Designing a nanobody against the nucleoid-associated protein ENW10_11795

Target, the bacterial nucleoid-associated protein ENW10_11795: MPVADIDLSALLKQAQALQEQFKRMQEEAASKTVEAQSGGGMVRVTADGSMRIRKIEIDPMLIGANDKAMLEDLIVVAVNDALARAQSLVTEQLGRLGPLAGLKLPGFGD

Starting nanobody, numbered sequentially rather than by an antibody scheme: QVQLVESGGGLVQAGGSLRLSCAASGSISNAIITGWYRQAPGKQRELVAAILRNGKIIYADSVKGRFTLSRDNAKNTVYLQMNSLKPEDTAVYYCNVDLEREYWGQGTQVTVSS

In silico complex, binder last:
Amino acid sequence: MPVADIDLSALLKQAQALQEQFKRMQEEAASKTVEAQSGGGMVRVTADGSMRIRKIEIDPMLIGANDKAMLEDLIVVAVNDALARAQSLVTEQLGRLGPLAGLKLPGFGD
Amino acid sequence: QVQLVESGGGLVQAGGSLRLSCAASGSISNAIITGWYRQAPGKQRELVAAILRNGKIIYADSVKGRFTLSRDNAKNTVYLQMNSLKPEDTAVYYCNVDLEREYWGQGTQVTVSS
């Protein structure tokens, strides 16, 4: 009785199922967005779960203020907050996979 | 983490004055922008006044000449002096500070009766 063949086939099916779950998780996260702001909403940033910035909106009042360094700093604040919110979304999706709880993944607290 | 607590709101007759204070639990001397926003019922939150990093102060057109924004870095407090108040100034006033992230207070109600 080739017990090794039965064990290998079951392991391959489990690996394929996990790979499909991970791919679906990645696709779902990439389709979701989060928003963050700075400057009282005069800078608004949208990010997605693939850690991409989708949109930056800047109030014309900040442009008229003619302070490039301040605008850059406000953008950094909003972008960092948006990416932190996107990372929390991805971390929540990874928690739903269970088996990955003890593993280190690229971009998740290396 | 910084907590912001507004005070000084209340009921006042048109033409009157109020001074709002926003006390921060930590230093705001390095804030990118510090200011006051307001939201009347059914309206979007709007800028009232803000201190920019370079010390320049900007005001909404509707409050210029009537409101004065100031900051006391030693007390970590931001003030809004509101003079010649009008019924249209009625709103909840929120303190806002941008440091490593954006911070908001709970808001203080200002009601101006005609």
């Amino acid at each position: 009785m080739p017990v090794a063949d039965i064990d290998l086939s079951a392991l391959l099916k489990q690996a394929q199922a996990l790979q499909e779950q991970f791919k679906r998780m990645q696709e779902e996260a990439a389709s979701k967005t989060v928003e963050a702001q700075s400057g009282g909403g005069m800078v608004r940033v949208t990010a997605d779960g693939s850690m991409r910035i989708r949109k930056i909106e800047i109030d014309p009042m900040l442009i008229g203020a003619n302070d490039k360094a301040m605008l850059e700093d406000l953008i950094v604040v909003a972008v960092n907050d948006a990416l932190a919110r996107a990372q929390s979304l991805v971390t929540e999706q990874l928690g739903r996979l269970g088996p990955l709880a003890g593993l280190k993944l690229p971009g998740f607290g290396d | 983490q910084v907590q912001l607590v507004e005070s000084g709101g209340g009921l006042v007759q048109a033409g009157g004055s109020l001074r709002l204070s926003c006390a921060a639990s930590g230093s705001i001397s390095n804030a990118i922008i510090t200011g006051w926003y307001r939201q009347a019922p059914g309206k979007q939150r709007e800028l009232v006044a803000a201190i920019l990093r370079n010390g320049k102060i900007i005001y909404a057109d509707s409050v210029k000449g009537r409101f004065t924004l100031s900051r006391d870095n030693a007390k970590n407090t931001v003030y809004l002096q509101m003079n010649s108040l009008k019924p249209e100034d009625t709103a909840v006033y929120y303190c806002n500070v941008d440091l490593e992230r954006e911070y908001w207070g709970q808001g203080t109600q200002v009601t101006v009766s005609s």

All structures and outcomes here reflect a computed view of the interface, not laboratory measurements.

1. With Arg53Trp/Glu102Asn, the nanobody is predicted to bind far more weakly than the starting design, which is retained. Arg53 in CDR2 originally forms a salt bridge with target Asp73, while Glu102 in CDR3 hydrogen-bonds to target Gln37 and the backbone of Gly39 and Gly40. Tryptophan cannot replace that charge pair, which may matter, but the variant has no reliable placement and neither mutation is tested alone.

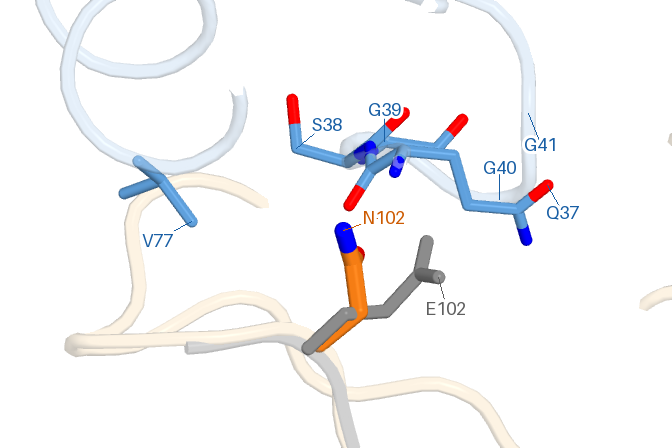
Glu102Asn laid onto the earlier design's pose near target Gln37 to Gly41, with the old side chain gray, the new one orange and target residues blue. Throughout, dashed lines are the polar contacts of just the one model drawn; some don't hold up in repeat predictions, and the text doesn't count them.

2. Asp98Gln, in CDR3, leaves predicted binding about the same and is not kept. Like aspartate, glutamine rests against target Ser38 and Leu74 and hydrogen-bonds to the Gly39 backbone. Elsewhere, CDR2 gains hydrogen bonds to target Ala65 and Asp67, while nanobody Glu102 loses its packing against target Gln37 and Ser38, so gains and losses may cancel.

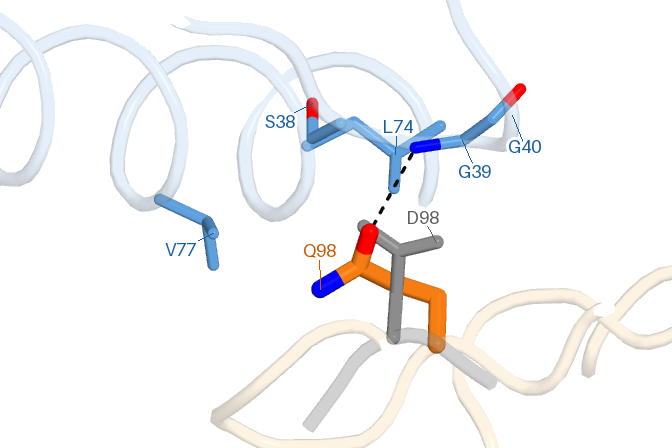
Asp98Gln beside target Ser38, Gly39 and Leu74.

3. Asp98Asn is predicted to bind more tightly and becomes the best design so far. Asparagine keeps the hydrogen bond to target Gly39 and the contact with Leu74 but loses Ser38, so contacts alone do not explain the gain. A neutral amide may be easier to bury beside a leucine than a carboxylate is. Since glutamine brings no benefit, short length seems to matter too.

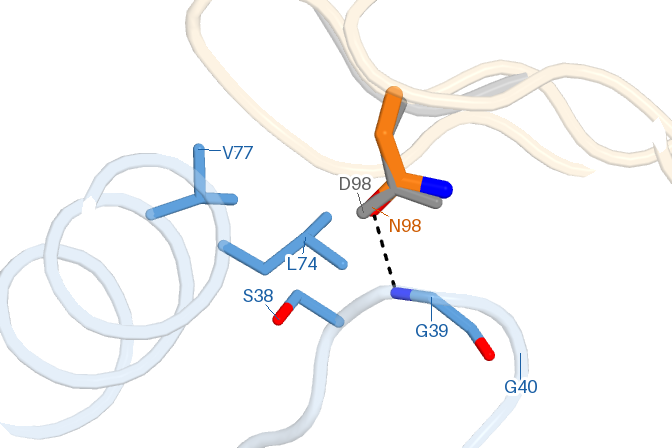
Asp98Asn beside target Ser38, Gly39 and Leu74.

4. Arg53Ile/Asn98Val/Arg101Ser is predicted to bind far more weakly than the best design so far and is dropped. No dependable complex emerges, so we can reason only from what is removed. Isoleucine cannot form the salt bridge to target Asp73, and valine has no polar side chain to offer target Gly39. Arg101, in CDR3, has only a glancing contact with target Val77 to lose.

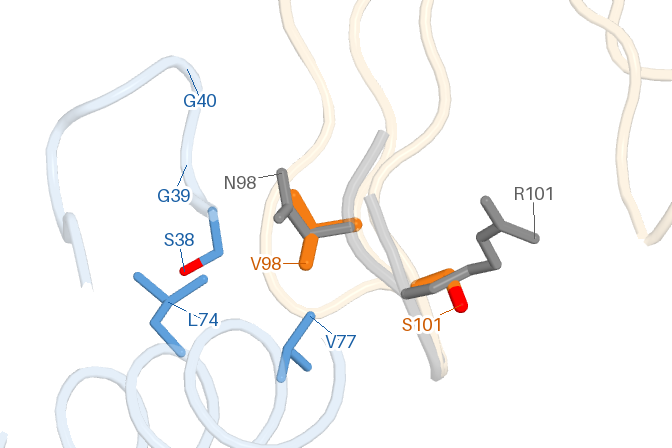
Asn98Val/Arg101Ser with target Gly39, Leu74 and Val77.

5. Asn98Glu/Arg101Ile also gives a design predicted to bind much more weakly, and it is discarded. Glutamate puts a longer, charged side chain where asparagine meets target Gly39 and Leu74. That is a plausible cost, but the variant's position on the target is uncertain, and a contribution from isoleucine near target Val77 cannot be excluded.

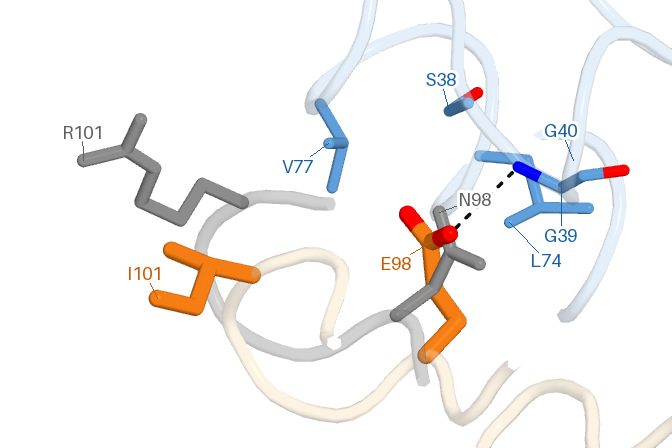
Asn98Glu/Arg101Ile with target Gly39, Leu74 and Val77.

6. With Ile33Tyr/Asn98Arg/Arg101Pro, predicted binding is far weaker, and the best design so far stands. Ile33 in CDR1 and Asn98 in CDR3 both lie against target Leu74, where tyrosine and arginine may be too bulky. Proline could also distort CDR3 by restricting its backbone. Without a trustworthy structure for the variant, these remain possibilities.

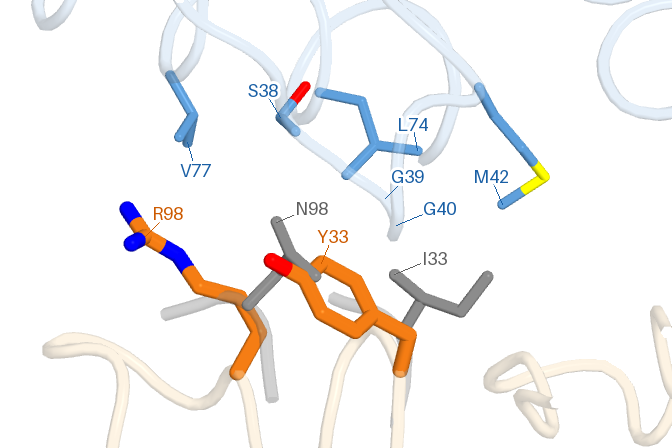
Ile33Tyr/Asn98Arg near target Gly39, Met42 and Leu74.

7. Ile33Leu/Glu102Ser is predicted to bind more tightly, and both mutations are carried forward. Leucine keeps the contact with target Leu74 and also reaches Gly39. Serine gives up glutamate's hydrogen bonds and simply rests against target Ser38. Meanwhile, nanobody Asn96 gains packing and a backbone hydrogen bond at target Gly40, although nanobody Ile58 leaves target Met61. The pair may seat the target's glycine-rich loop better, but neither mutation can be credited alone.

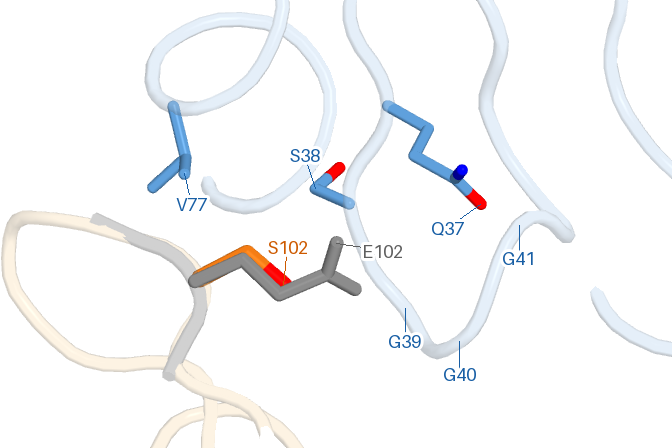
Glu102Ser alongside target Gln37 to Gly41.

8. Leu33Met/Leu52Phe/Asn98Asp is predicted to bind more weakly and is set aside. Methionine adds a contact with target Met42, and phenylalanine in CDR2 trades target Asp67 for Ala65 while keeping Met70. Aspartate regains target Ser38, but nanobody Asn96 loses its packing against target Gly40. Restoring the charge at nanobody position 98 reverses trial 3 and probably contributes, though the other mutations may share the cost.

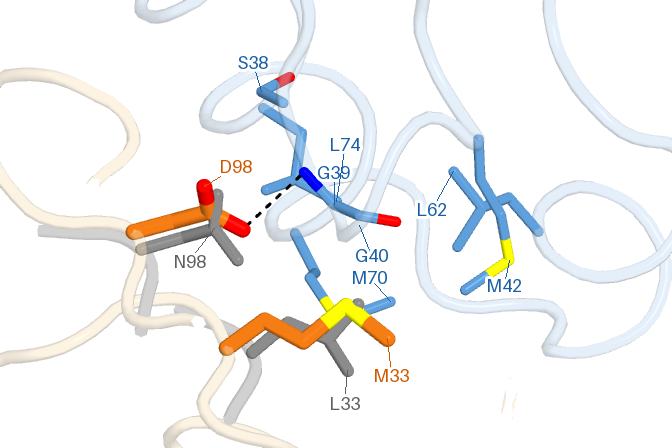
Leu33Met/Asn98Asp among target Ser38, Gly39, Met42 and Leu74.

9. Arg101Gly makes no appreciable difference to predicted binding, so the best design so far is unchanged. Arginine and glycine alike only graze target Val77. When a large charged side chain can be removed with so little effect, it is probably doing little at the interface.

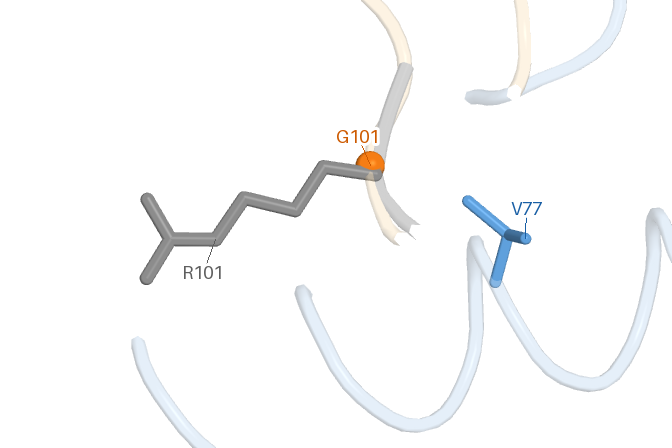
Arg101Gly near target Val77.

10. Ile32Phe/Leu99Glu is predicted to bind far more weakly and is rejected. Ile32, in CDR1, nestles against Met70, Asp73 and Leu74 on a target helix, where a rigid aromatic ring may not fit. Leu99, in CDR3, only skims target Val77, but glutamate would bring a charge near that nonpolar residue. The variant cannot be placed with confidence, leaving either explanation open.

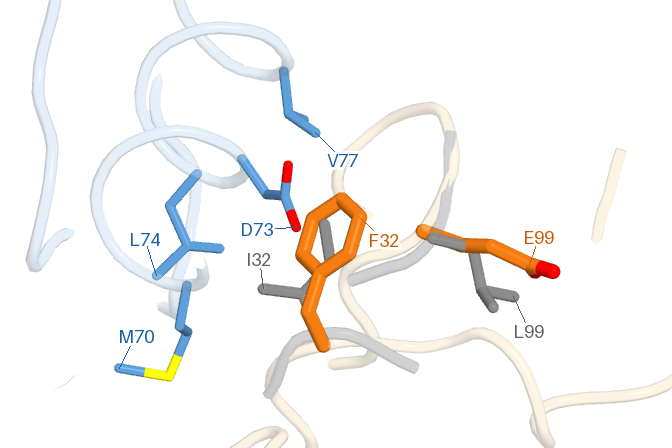
Ile32Phe/Leu99Glu with target Met70, Asp73, Leu74 and Val77.

11. With Ile32Leu alone, the nanobody is predicted to bind more weakly, so isoleucine stays. Leucine still meets target Asp73 and Leu74 but loses Met70, and several CDR2 contacts rearrange. These side chains have the same size and similar hydrophobicity, which suggests that this patch of helix is sensitive to where the side chain branches.

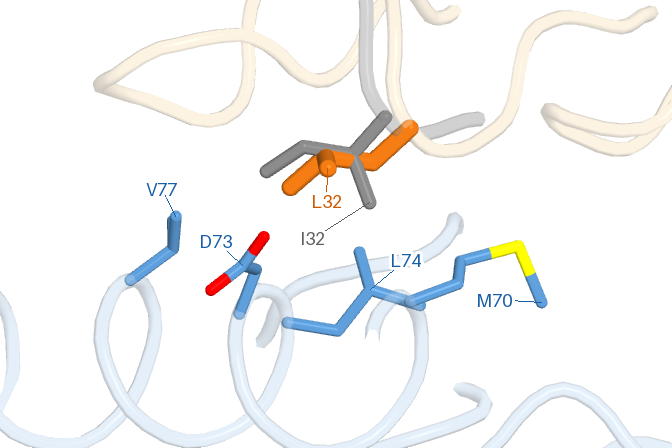
Ile32Leu beside target Met70, Asp73 and Leu74.

12. Arg101Val is predicted to bind about as tightly as the best design so far and is not adopted. Valine, like arginine, makes only marginal contact with target Val77. New contacts from nanobody Tyr37 to target Gly39 and from nanobody Lys56 to target Ala65 bring no clear benefit. Position 101 again looks tolerant.

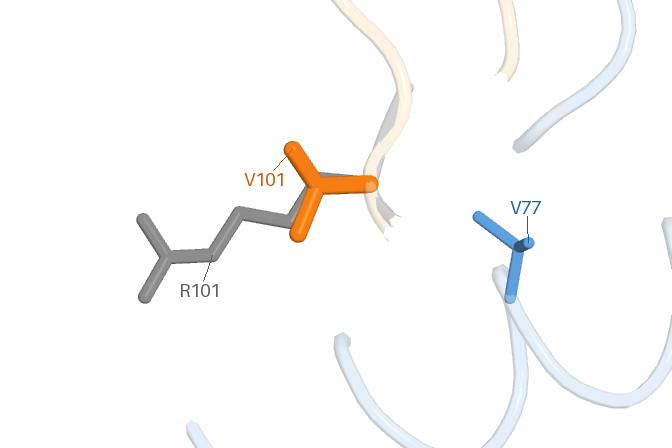
Arg101Val near target Val77.

13. Leu52Ala/Lys56Met/Arg101Gly is predicted to bind more tightly and becomes the best design so far. Within CDR2, alanine largely gives up leucine's contacts with target Asp67 and Met70, while methionine settles against target Ala65 and Met70, where lysine hardly reached Ala65. Nanobody Leu33 shifts from target Gly39 to Met70, and nanobody Tyr37 and Ile58 pick up target Gly39 and Ala65, respectively. Because Arg101Gly alone is neutral, the CDR2 pair is the likelier cause, perhaps with alanine making room for a flexible nonpolar neighbor.

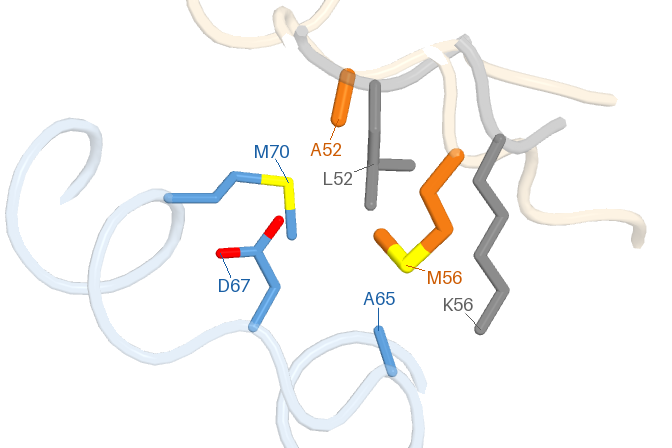
Leu52Ala/Lys56Met with target Ala65, Asp67 and Met70.

14. Leu33Asn/Tyr59Asn/Asn96Lys is predicted to bind much more weakly and goes no further. No reliable arrangement is found, but the earlier contacts suggest reasons. Nanobody position 33 turns polar where it faces target Met70 and Leu74, and a long, charged lysine replaces the CDR3 asparagine bonded to target Gly40. Tyr59, in CDR2, only brushes target Met61, so it has less direct contact to lose.

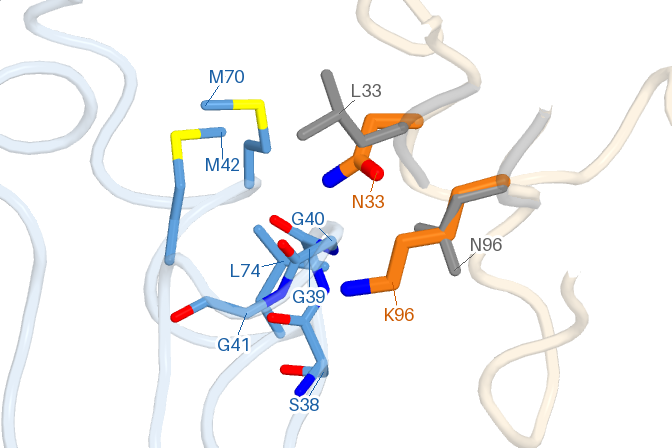
Leu33Asn/Asn96Lys laid onto the earlier design's pose near target Gly40, Met70 and Leu74.

15. With Leu33Ile/Asn54Ser/Ser102Glu, the design is predicted to bind more weakly, and none of the mutations is kept. Isoleucine preserves the contacts with target Met70 and Leu74, and CDR2 position 54 stays at the fringe of target Asp67. Glutamate recovers its hydrogen bonds to target Gln37, Gly39 and Gly40, yet nanobody Asn96 loses its own to target Gly40. This mirrors trial 7: more hydrogen bonds need not mean tighter predicted binding.

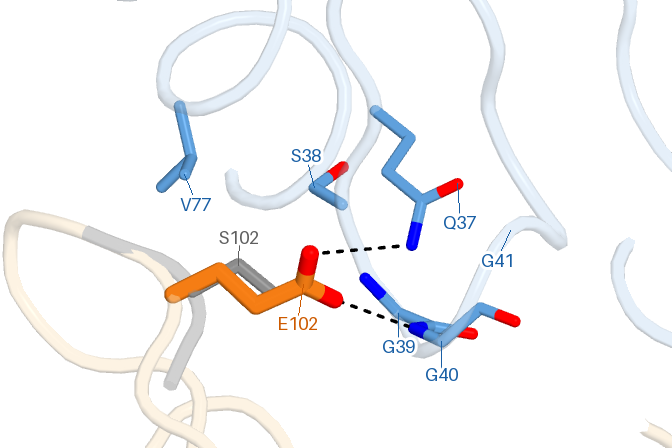
Ser102Glu alongside target Gln37 to Gly41.

16. Glu100Met/Ser102Phe, both in CDR3, is predicted to bind far more weakly and is not retained. Position 100 scarcely reaches target Val77 with either side chain. Phenylalanine lies against target Gln37 instead of Ser38, and nanobody Met56 loses target Met70 while nanobody Ile58 regains target Met61. The ring may shift how the nanobody sits, but these modest changes do not fully explain so large a drop.

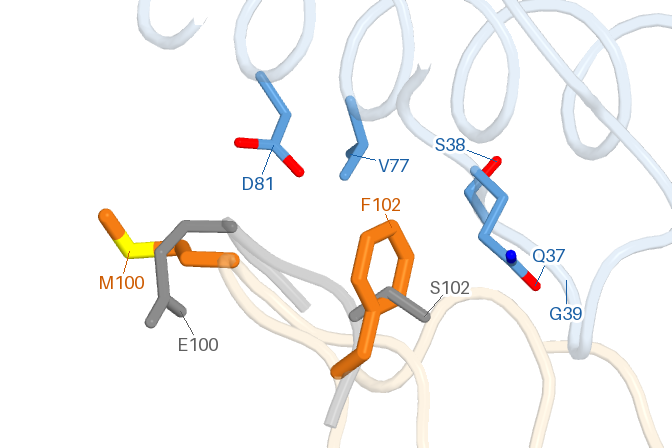
Glu100Met/Ser102Phe with target Gln37, Ser38, Val77 and Asp81.

The best design overall comes from trial 13. It carries Ile33Leu/Leu52Ala/Lys56Met/Asp98Asn/Arg101Gly/Glu102Ser, has a confidently modelled interface, and is predicted to bind far more tightly than the starting nanobody.

Final sequence: QVQLVESGGGLVQAGGSLRLSCAASGSISNAILTGWYRQAPGKQRELVAAIARNGMIIYADSVKGRFTLSRDNAKNTVYLQMNSLKPEDTAVYYCNVNLEGSYWGQGTQVTVSS

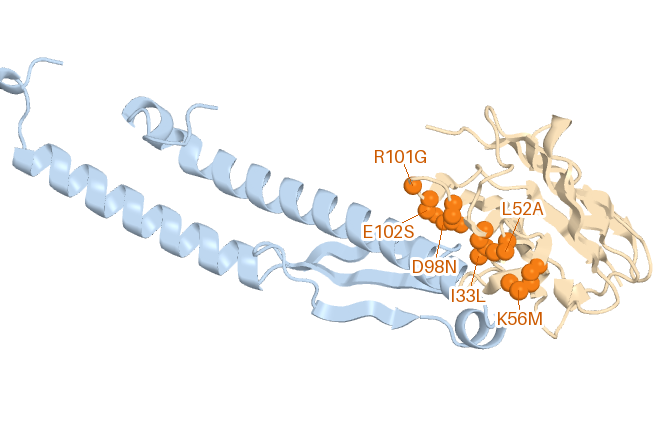
The whole final complex, with the target pale blue, the nanobody pale orange and side chains that differ from the start shown as orange spheres.

The predictions favor a binder that covers both the target's helical patch and its glycine-rich loop. Against target Met70 and Leu74, they favor aliphatic side chains, with Ile32 preferred even over leucine and Leu33 beside it. In CDR2, the favored combination is a small Ala52 with a nonpolar Met56, which joins nanobody Ile58 against target Ala65. Nanobody Arg53 supplies the salt bridge to target Asp73 and seems worth keeping, although it is never changed alone.

Along target Ser38 to Gly40, the predictions favor short, neutral, polar side chains in CDR3: Asn96 and Asn98 hydrogen-bonding to the target backbone, and Ser102, whose advantage is seen together with Leu33. The untested framework residues Tyr37 and Trp104 cover the same loop, while framework Leu47 meets target Met42 and Met61. Nanobody position 101 tolerates arginine, glycine or valine.

The predictions disfavor reshaping nanobody Ile32 or placing a charge at position 98. On the less certain evidence of combined mutations, they also disfavor aromatic or polar residues at 33, loss of arginine at 53, lysine at 96, and a bulky or acidic side chain at 102.